# Binding a strand edge on poly [ADP-ribose] polymerase

The edge of a β-sheet poses a double chemical problem. Its backbone amides and carbonyls need partners in the right register, while the side chains on either face need complementary neighbours to repay the cost of shedding water. The site here was such a strand on poly [ADP-ribose] polymerase, together with a nearby helix.

Target sequence: ERILYHGTKADVCDIINADGFNRSYSGANATMYGEGTYFAVNASYSASDTYSQPEQGSQKKMMYRAKVLTGDYCKGQEGFKEPPLKDPKGRERYDSVVDRDNPTMYVVFQDNQAYPEYLIVLK

Starting 63-residue minibinder: LEVVRVERNPETGTWVVEIRDPDGDTLTIENLVPRFNSDEEAIEMMIRIYREVVLALRRRRRR

Backbone model:
Amino acid sequence: ERILYHGTKADVCDIINADGFNRSYSGANATMYGEGTYFAVNASYSASDTYSQPEQGSQKKMMYRAKVLTGDYCKGQEGFKEPPLKDPKGRERYDSVVDRDNPTMYVVFQDNQAYPEYLIVLK
Amino acid sequence: LEVVRVERNPETGTWVVEIRDPDGDTLTIENLVPRFNSDEEAIEMMIRIYREVVLALRRRRRR
């Protein structure tokens, strides 16, 4: 497991607080490394306006500090809907995908892989 | 830094702590899972998170 950051819009926080990072939410993320939920190693990356979009009026930005079950990982690709097989002849998949060898970003594809622990509001 | 506000939600057993620094950066941090038994425990952990986040933001800003 790892402690990672996830920036998001204010209007989805009640859903995340109640239900966690579920599958219906994952469609709001980037797609470069796959169609999952994106978590950053560095808080500054998640705090950018791209991810922690300022709320209209208040200008508040929302970011989660989450426990993420990253497990075994490999490099992601656009179009992945799940991690690839570890062995082409096997049935076992990687648990997550990453952006590079020294990862700055992890992507998970199952609801039970990420657990929000802290909500951080930036002004 | 200054701890501006400390509130406990008795229904959930969670805390909200608002922290401000002289540069005007203000963070409000809330634990979503019960974890602390006192204001002091919550404040201590949330100051650590504050520093973790603000230090990362300031490194980006300095370039």

The binder's third strand paired with target residues Glu117 to Val121, while its helix lay across target Tyr118, Arg65, Tyr5 and Ser44. All structures were predicted, and each effect came from comparing modelled interfaces, with nothing measured. Each design was compared with the baseline, the best sequence up to that point. Mutations always refer to the binder.

## The pairing strand and the loop after it

The first design combined I29Y and R35K, and predicted binding was weaker. Binder Ile29 had packed against target Tyr118 and Ile120, but tyrosine reached only Tyr118. Lysine preserved the salt bridge to target Glu117, so the ring's poorer fit seemed the likelier cause, although the binder's helix also lost its packing on target Ser44.

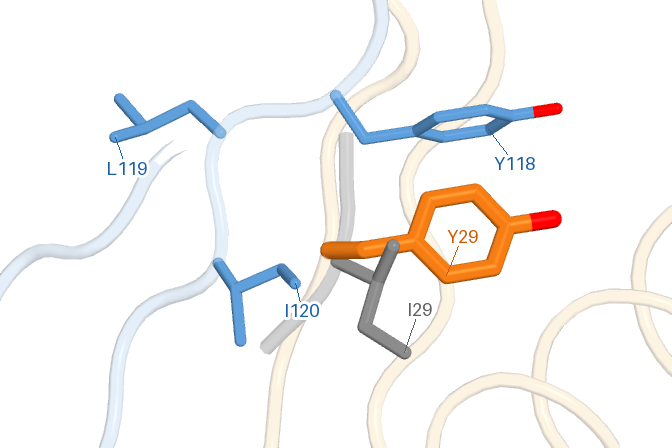
I29Y beside target Tyr118, Leu119 and Ile120, with the old side chain in gray, the new one in orange and target residues in blue. These views use one predicted model apiece and draw its polar contacts as dashes; the text counts only contacts that most of the models share.

E30Y with R35W left predicted binding essentially unchanged. Binder Tyr30 kept the backbone hydrogen bond to target Leu119 and added packing on Leu119 and Val121. The tryptophan traded the salt bridge for packing on target Glu117 and Tyr118. Gains and losses may have cancelled, or neither mattered much.

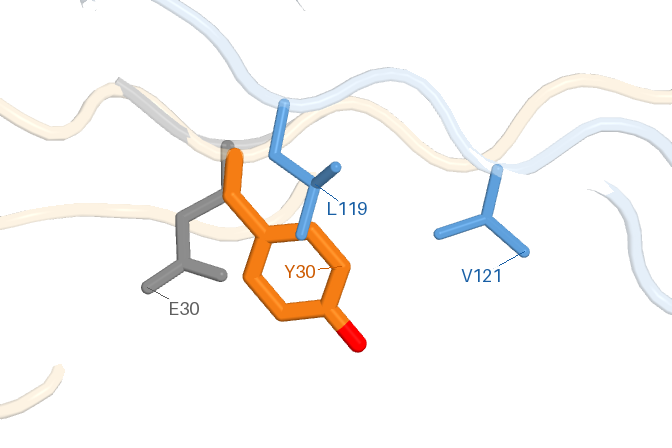
E30Y next to target Leu119 and Val121.

Together, L27I, L32D and R35W gave a poorer predicted binder. Binder Leu32 had nestled among target Tyr64, Pro116, Glu117, Tyr118 and Leu119, whereas aspartate retained only the backbone bond to Glu117. A carboxylate is costly to bury and probably suited this spot badly. Binder Ile27 also lost target Ile120, and the tryptophan found no stable contact this time.

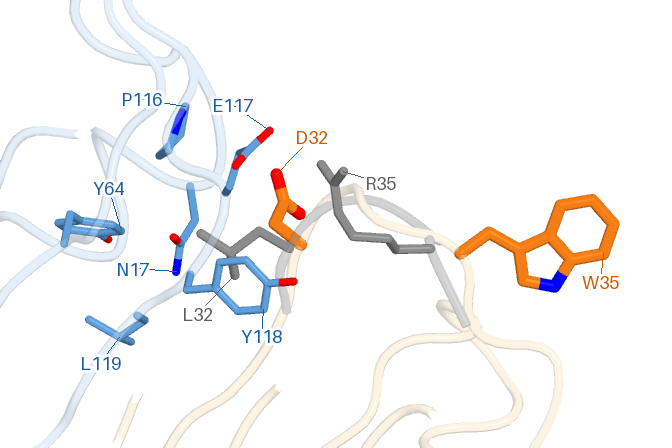
L32D and R35W with target Tyr64 and Pro116 through Leu119.

The combination of T28I, E30Q and R35V was computed to be favorable and became the baseline. Replacing threonine's hydroxyl with hydrocarbon let binder Ile28 pack on target Val121 and Lys123 while keeping its backbone bond to Val121. Binder Glu18 gained a salt bridge to that lysine, and binder Thr26 packed against it. Position 30 kept its backbone bond, and binder Val35 only grazed target Tyr118. I would infer that the contacts around Lys123 were worth more than the lost bridge to Glu117, though no mutation was isolated.

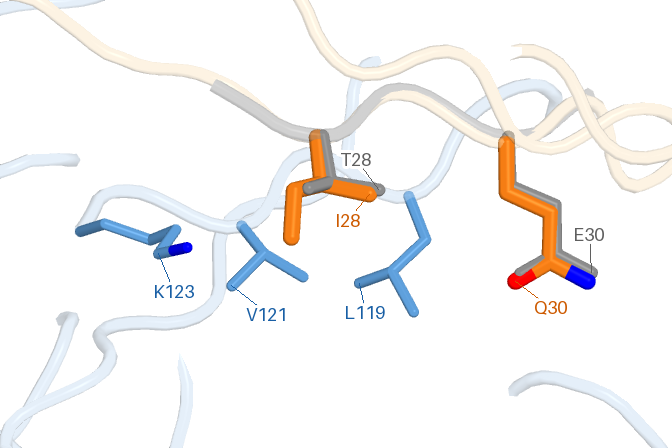
T28I and E30Q alongside target Leu119, Val121 and Lys123.

On this new baseline, L27V with N31M made predicted binding much weaker. Binder Leu27 had spanned target Ile120 and Leu122, and the shorter valine reached only Leu122. Methionine packed on target Tyr118 as asparagine had. However, binder Ile29 lost Ile120, binder Phe36 lost Tyr118 and the bridge to target Lys123 broke, suggesting a disturbance along the whole strand.

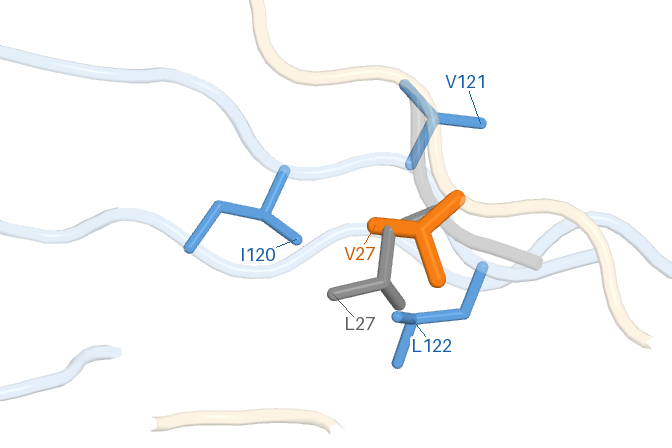
L27V near target Ile120, Val121 and Leu122.

A design carrying I28V, Q30M and L32H was a poorer predicted binder. Valine kept isoleucine's partners, and methionine added packing on target Leu119. Binder His32 hydrogen-bonded to the backbone of target Asn17 but gave up Tyr64, Tyr118 and Leu119. As with aspartate, polar interactions apparently could not replace leucine's packing.

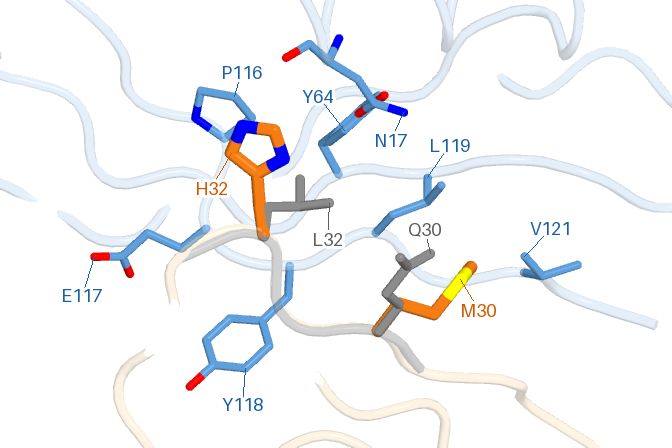
L32H and Q30M with target Asn17, Tyr64, Pro116 through Leu119, and Val121.

I29G paired with Q30L was computed to be strongly unfavorable. Glycine removed the side chain that had covered target Tyr118 and Ile120, and its flexibility probably loosened the strand. Binder Leu30 gained packing on target Leu119, but binder Leu32 lost it, and binder Glu18 and Ile28 both let go of target Lys123.

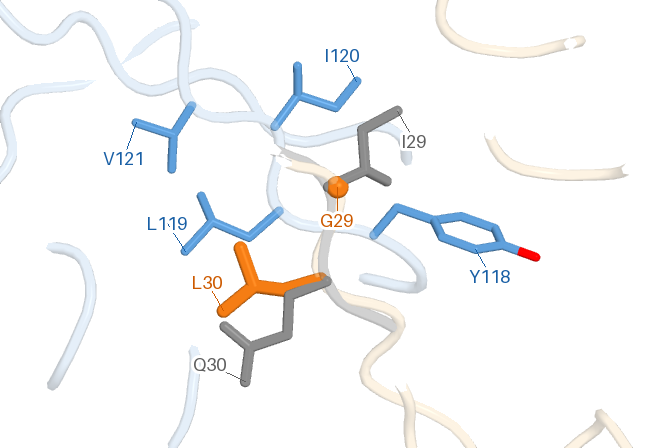
Q30L and I29G opposite target Tyr118 through Val121.

With Q30G, N31L and V35F, predicted binding was far weaker. Binder Gly30 lost the backbone bond to target Leu119, which side-chain changes there had so far preserved. Binder Leu31 moved onto target Asn17, Tyr64 and Pro116 and bonded to the Glu117 backbone, much of it Leu32's territory, so the strand seemed to have slipped register. The phenylalanine had no lasting partner.

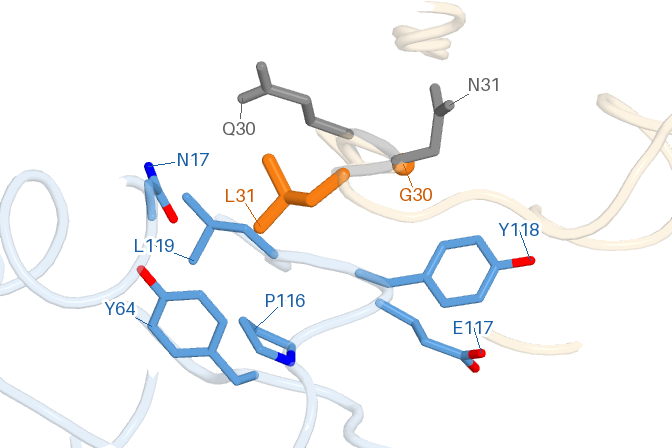
N31L and Q30G with target Asn17, Tyr64 and Pro116 through Leu119.

L27H and I29W together produced a much poorer predicted binder. Histidine merely brushed target Val121 and Leu122, while tryptophan kept Ile120 but lost Tyr118. Binder Thr26 also lost its backbone bond to target Lys123, and the salt bridge there disappeared. The rings probably fitted badly where aliphatic side chains had interlocked.

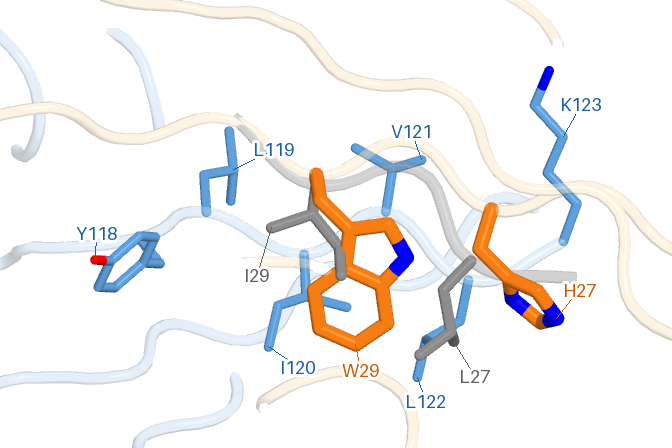
I29W and L27H facing target Tyr118 through Lys123.

Predicted binding was weaker with E18F and L27F. The first mutation removed the carboxylate paired with target Lys123 and offered no steady contact in return. Binder Phe27 touched target Leu122 but missed Ile120, like every other replacement for Leu27. Shape therefore seemed to matter there as well as hydrophobicity.

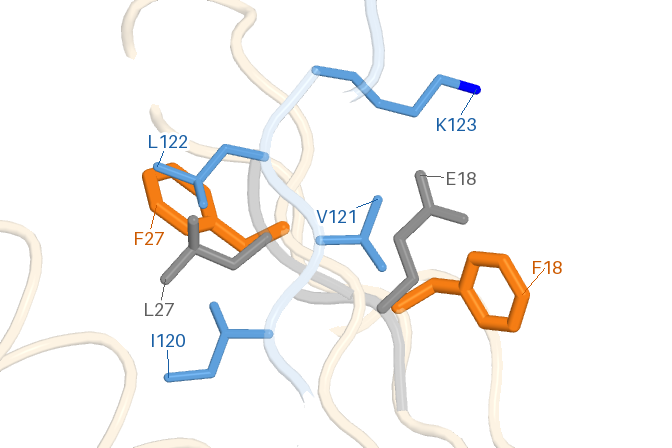
L27F and E18F with target Ile120 through Lys123.

## The helix and the middle of the strand

A56T with R60A was computed to be about neutral. Binder Ala56 had only skimmed target Asn42, Ala43 and Ser44, and threonine packed against them. Meanwhile, trimming binder Arg60 gave up most of its contact with Ser44, which may have offset any gain.

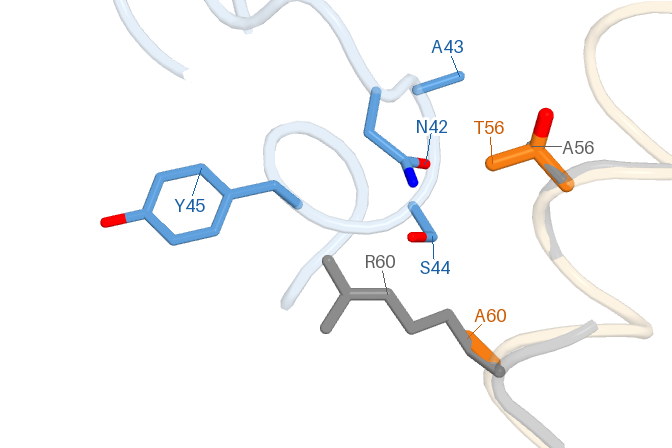
A56T and R60A beside target Asn42 through Tyr45.

Q30V plus N31V made predicted binding much weaker. The valines kept the original contacts, a backbone bond to target Leu119 and packing on Tyr118, so these did not explain the drop. Elsewhere, binder Ile29 lost target Ile120, binder Leu32 lost Tyr118 and the bridge to target Lys123 broke. Asn31 may have supported the binder's local conformation, since every design replacing it fared very poorly, though always with other mutations.

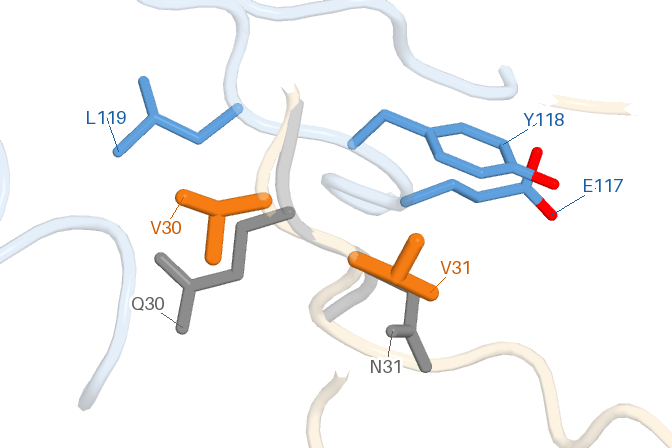
Q30V and N31V across from target Glu117, Tyr118 and Leu119.

The design with Q30M, V53Y and A56H was computed to be unfavorable. Binder Val53 had sat among target Tyr5, Ala43 and Met63; tyrosine kept Met63 but otherwise turned to Ala47 and Leu122. Histidine packed on target Asn42 and Ser44, and methionine again on Leu119. Binder Ile29 lost target Tyr118, perhaps because the bulkier helix face altered the fit.

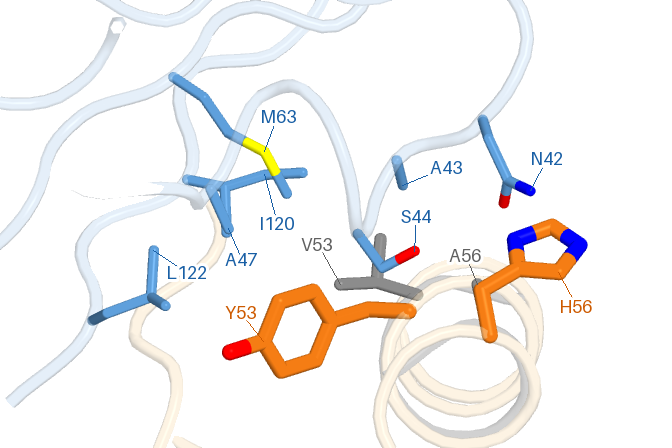
V53Y and A56H among target Asn42, Ala43, Ser44, Ala47, Met63, Ile120 and Leu122.

L1M with A56S gave stronger predicted binding, and both were carried into the baseline. Binder residue 1 made no stable target contact before or after, which pointed to the serine as the likelier contributor. Its hydroxyl hydrogen-bonded to the backbone of target Ala43 and Ser44 and to the Ser44 side chain. Threonine had packed here without such bonds, perhaps because its extra methyl restricted the geometry.

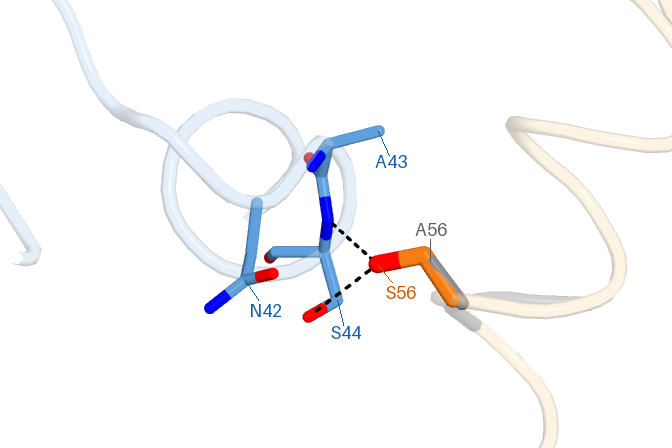
A56S next to target Asn42, Ala43 and Ser44.

## The flanks of the interface

Against that baseline, I28Y with F36N was a far poorer predicted binder. Tyrosine kept the backbone bond to target Val121 and packed there, but left Lys123, as did binder Glu18 and Thr26. Asparagine lost the packing that binder Phe36 had made on target Tyr118, and binder Met45 lost that ring too. Contacts had thus gone at both ends of the strand.

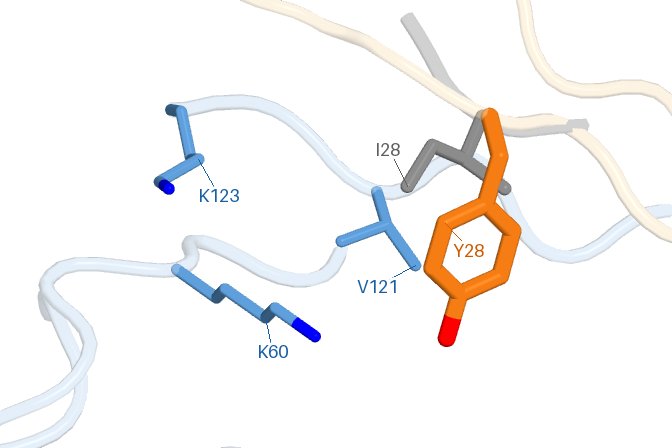
I28Y with target Lys60, Val121 and Lys123.

E18D, I28M and E52K together weakened predicted binding. The shorter aspartate hardly reached target Lys123, and methionine packed on Val121 instead of the lysine. Binder Glu52 had formed a salt bridge with target Arg65 and a hydrogen bond with Tyr5. Lysine lost both and placed a positive charge beside the arginine, which was probably repulsive.

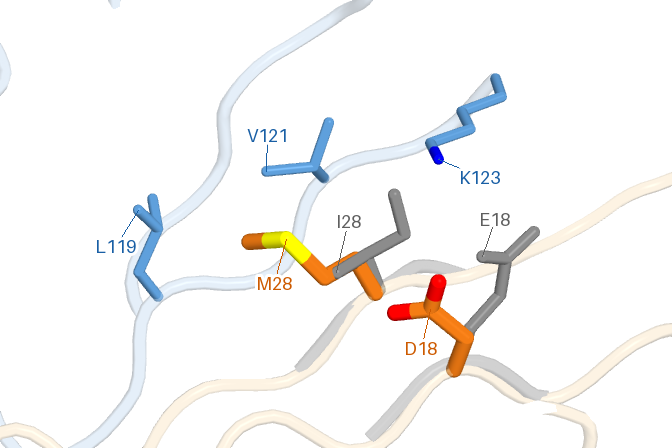
I28M and E18D near target Leu119, Val121 and Lys123.

## The interface as a whole

The best design carried L1M, T28I, E30Q, R35V and A56S. It was a better predicted binder than the start, with a confidently modelled interface.

Its sequence: MEVVRVERNPETGTWVVEIRDPDGDTLIIQNLVPVFNSDEEAIEMMIRIYREVVLSLRRRRRR

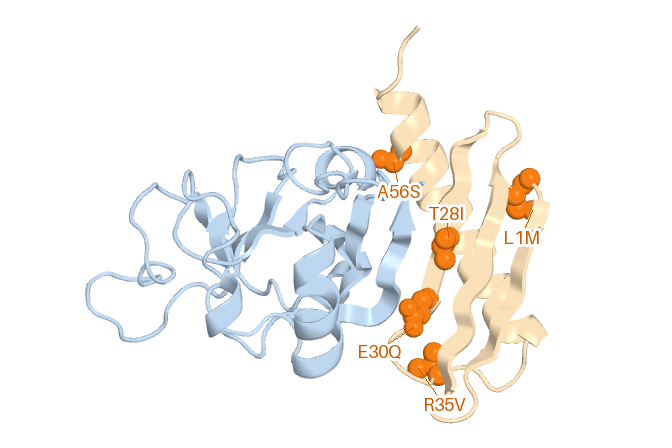
The whole final complex, with the target in pale blue, the binder in pale orange and side chains that differ from the start as orange spheres.

Because mutations came in groups, the preferences at single positions remained inferences. The predictions favored an unbroken strand pairing, with binder residues 26, 28, 30 and 32 bonded to the backbone of target Lys123, Val121, Leu119 and Glu117. Aliphatic side chains carried the central packing: binder Leu27 on target Ile120 and Leu122, Ile29 on Tyr118 and Ile120, and Leu32 near Tyr64 and Pro116. Binder Asn31, Phe36, Met45 and Ile49 also covered target Tyr118, and a compact Val53 fitted beside target Tyr5 and Met63.

At the margins, the models favored binder Glu18 and Ile28 against target Lys123, Glu52 against target Arg65 and Tyr5, and a small hydroxyl at 56 for target Ala43 and Ser44. Position 35 did not need a charge, and extra packing from position 30 brought no evident gain. They argued against glycine in the pairing strand, rings at binder positions 27 to 29 or 53, hydrophobic replacements for Asn31, polar residues at 32 or 36, and positive charge facing target Arg65.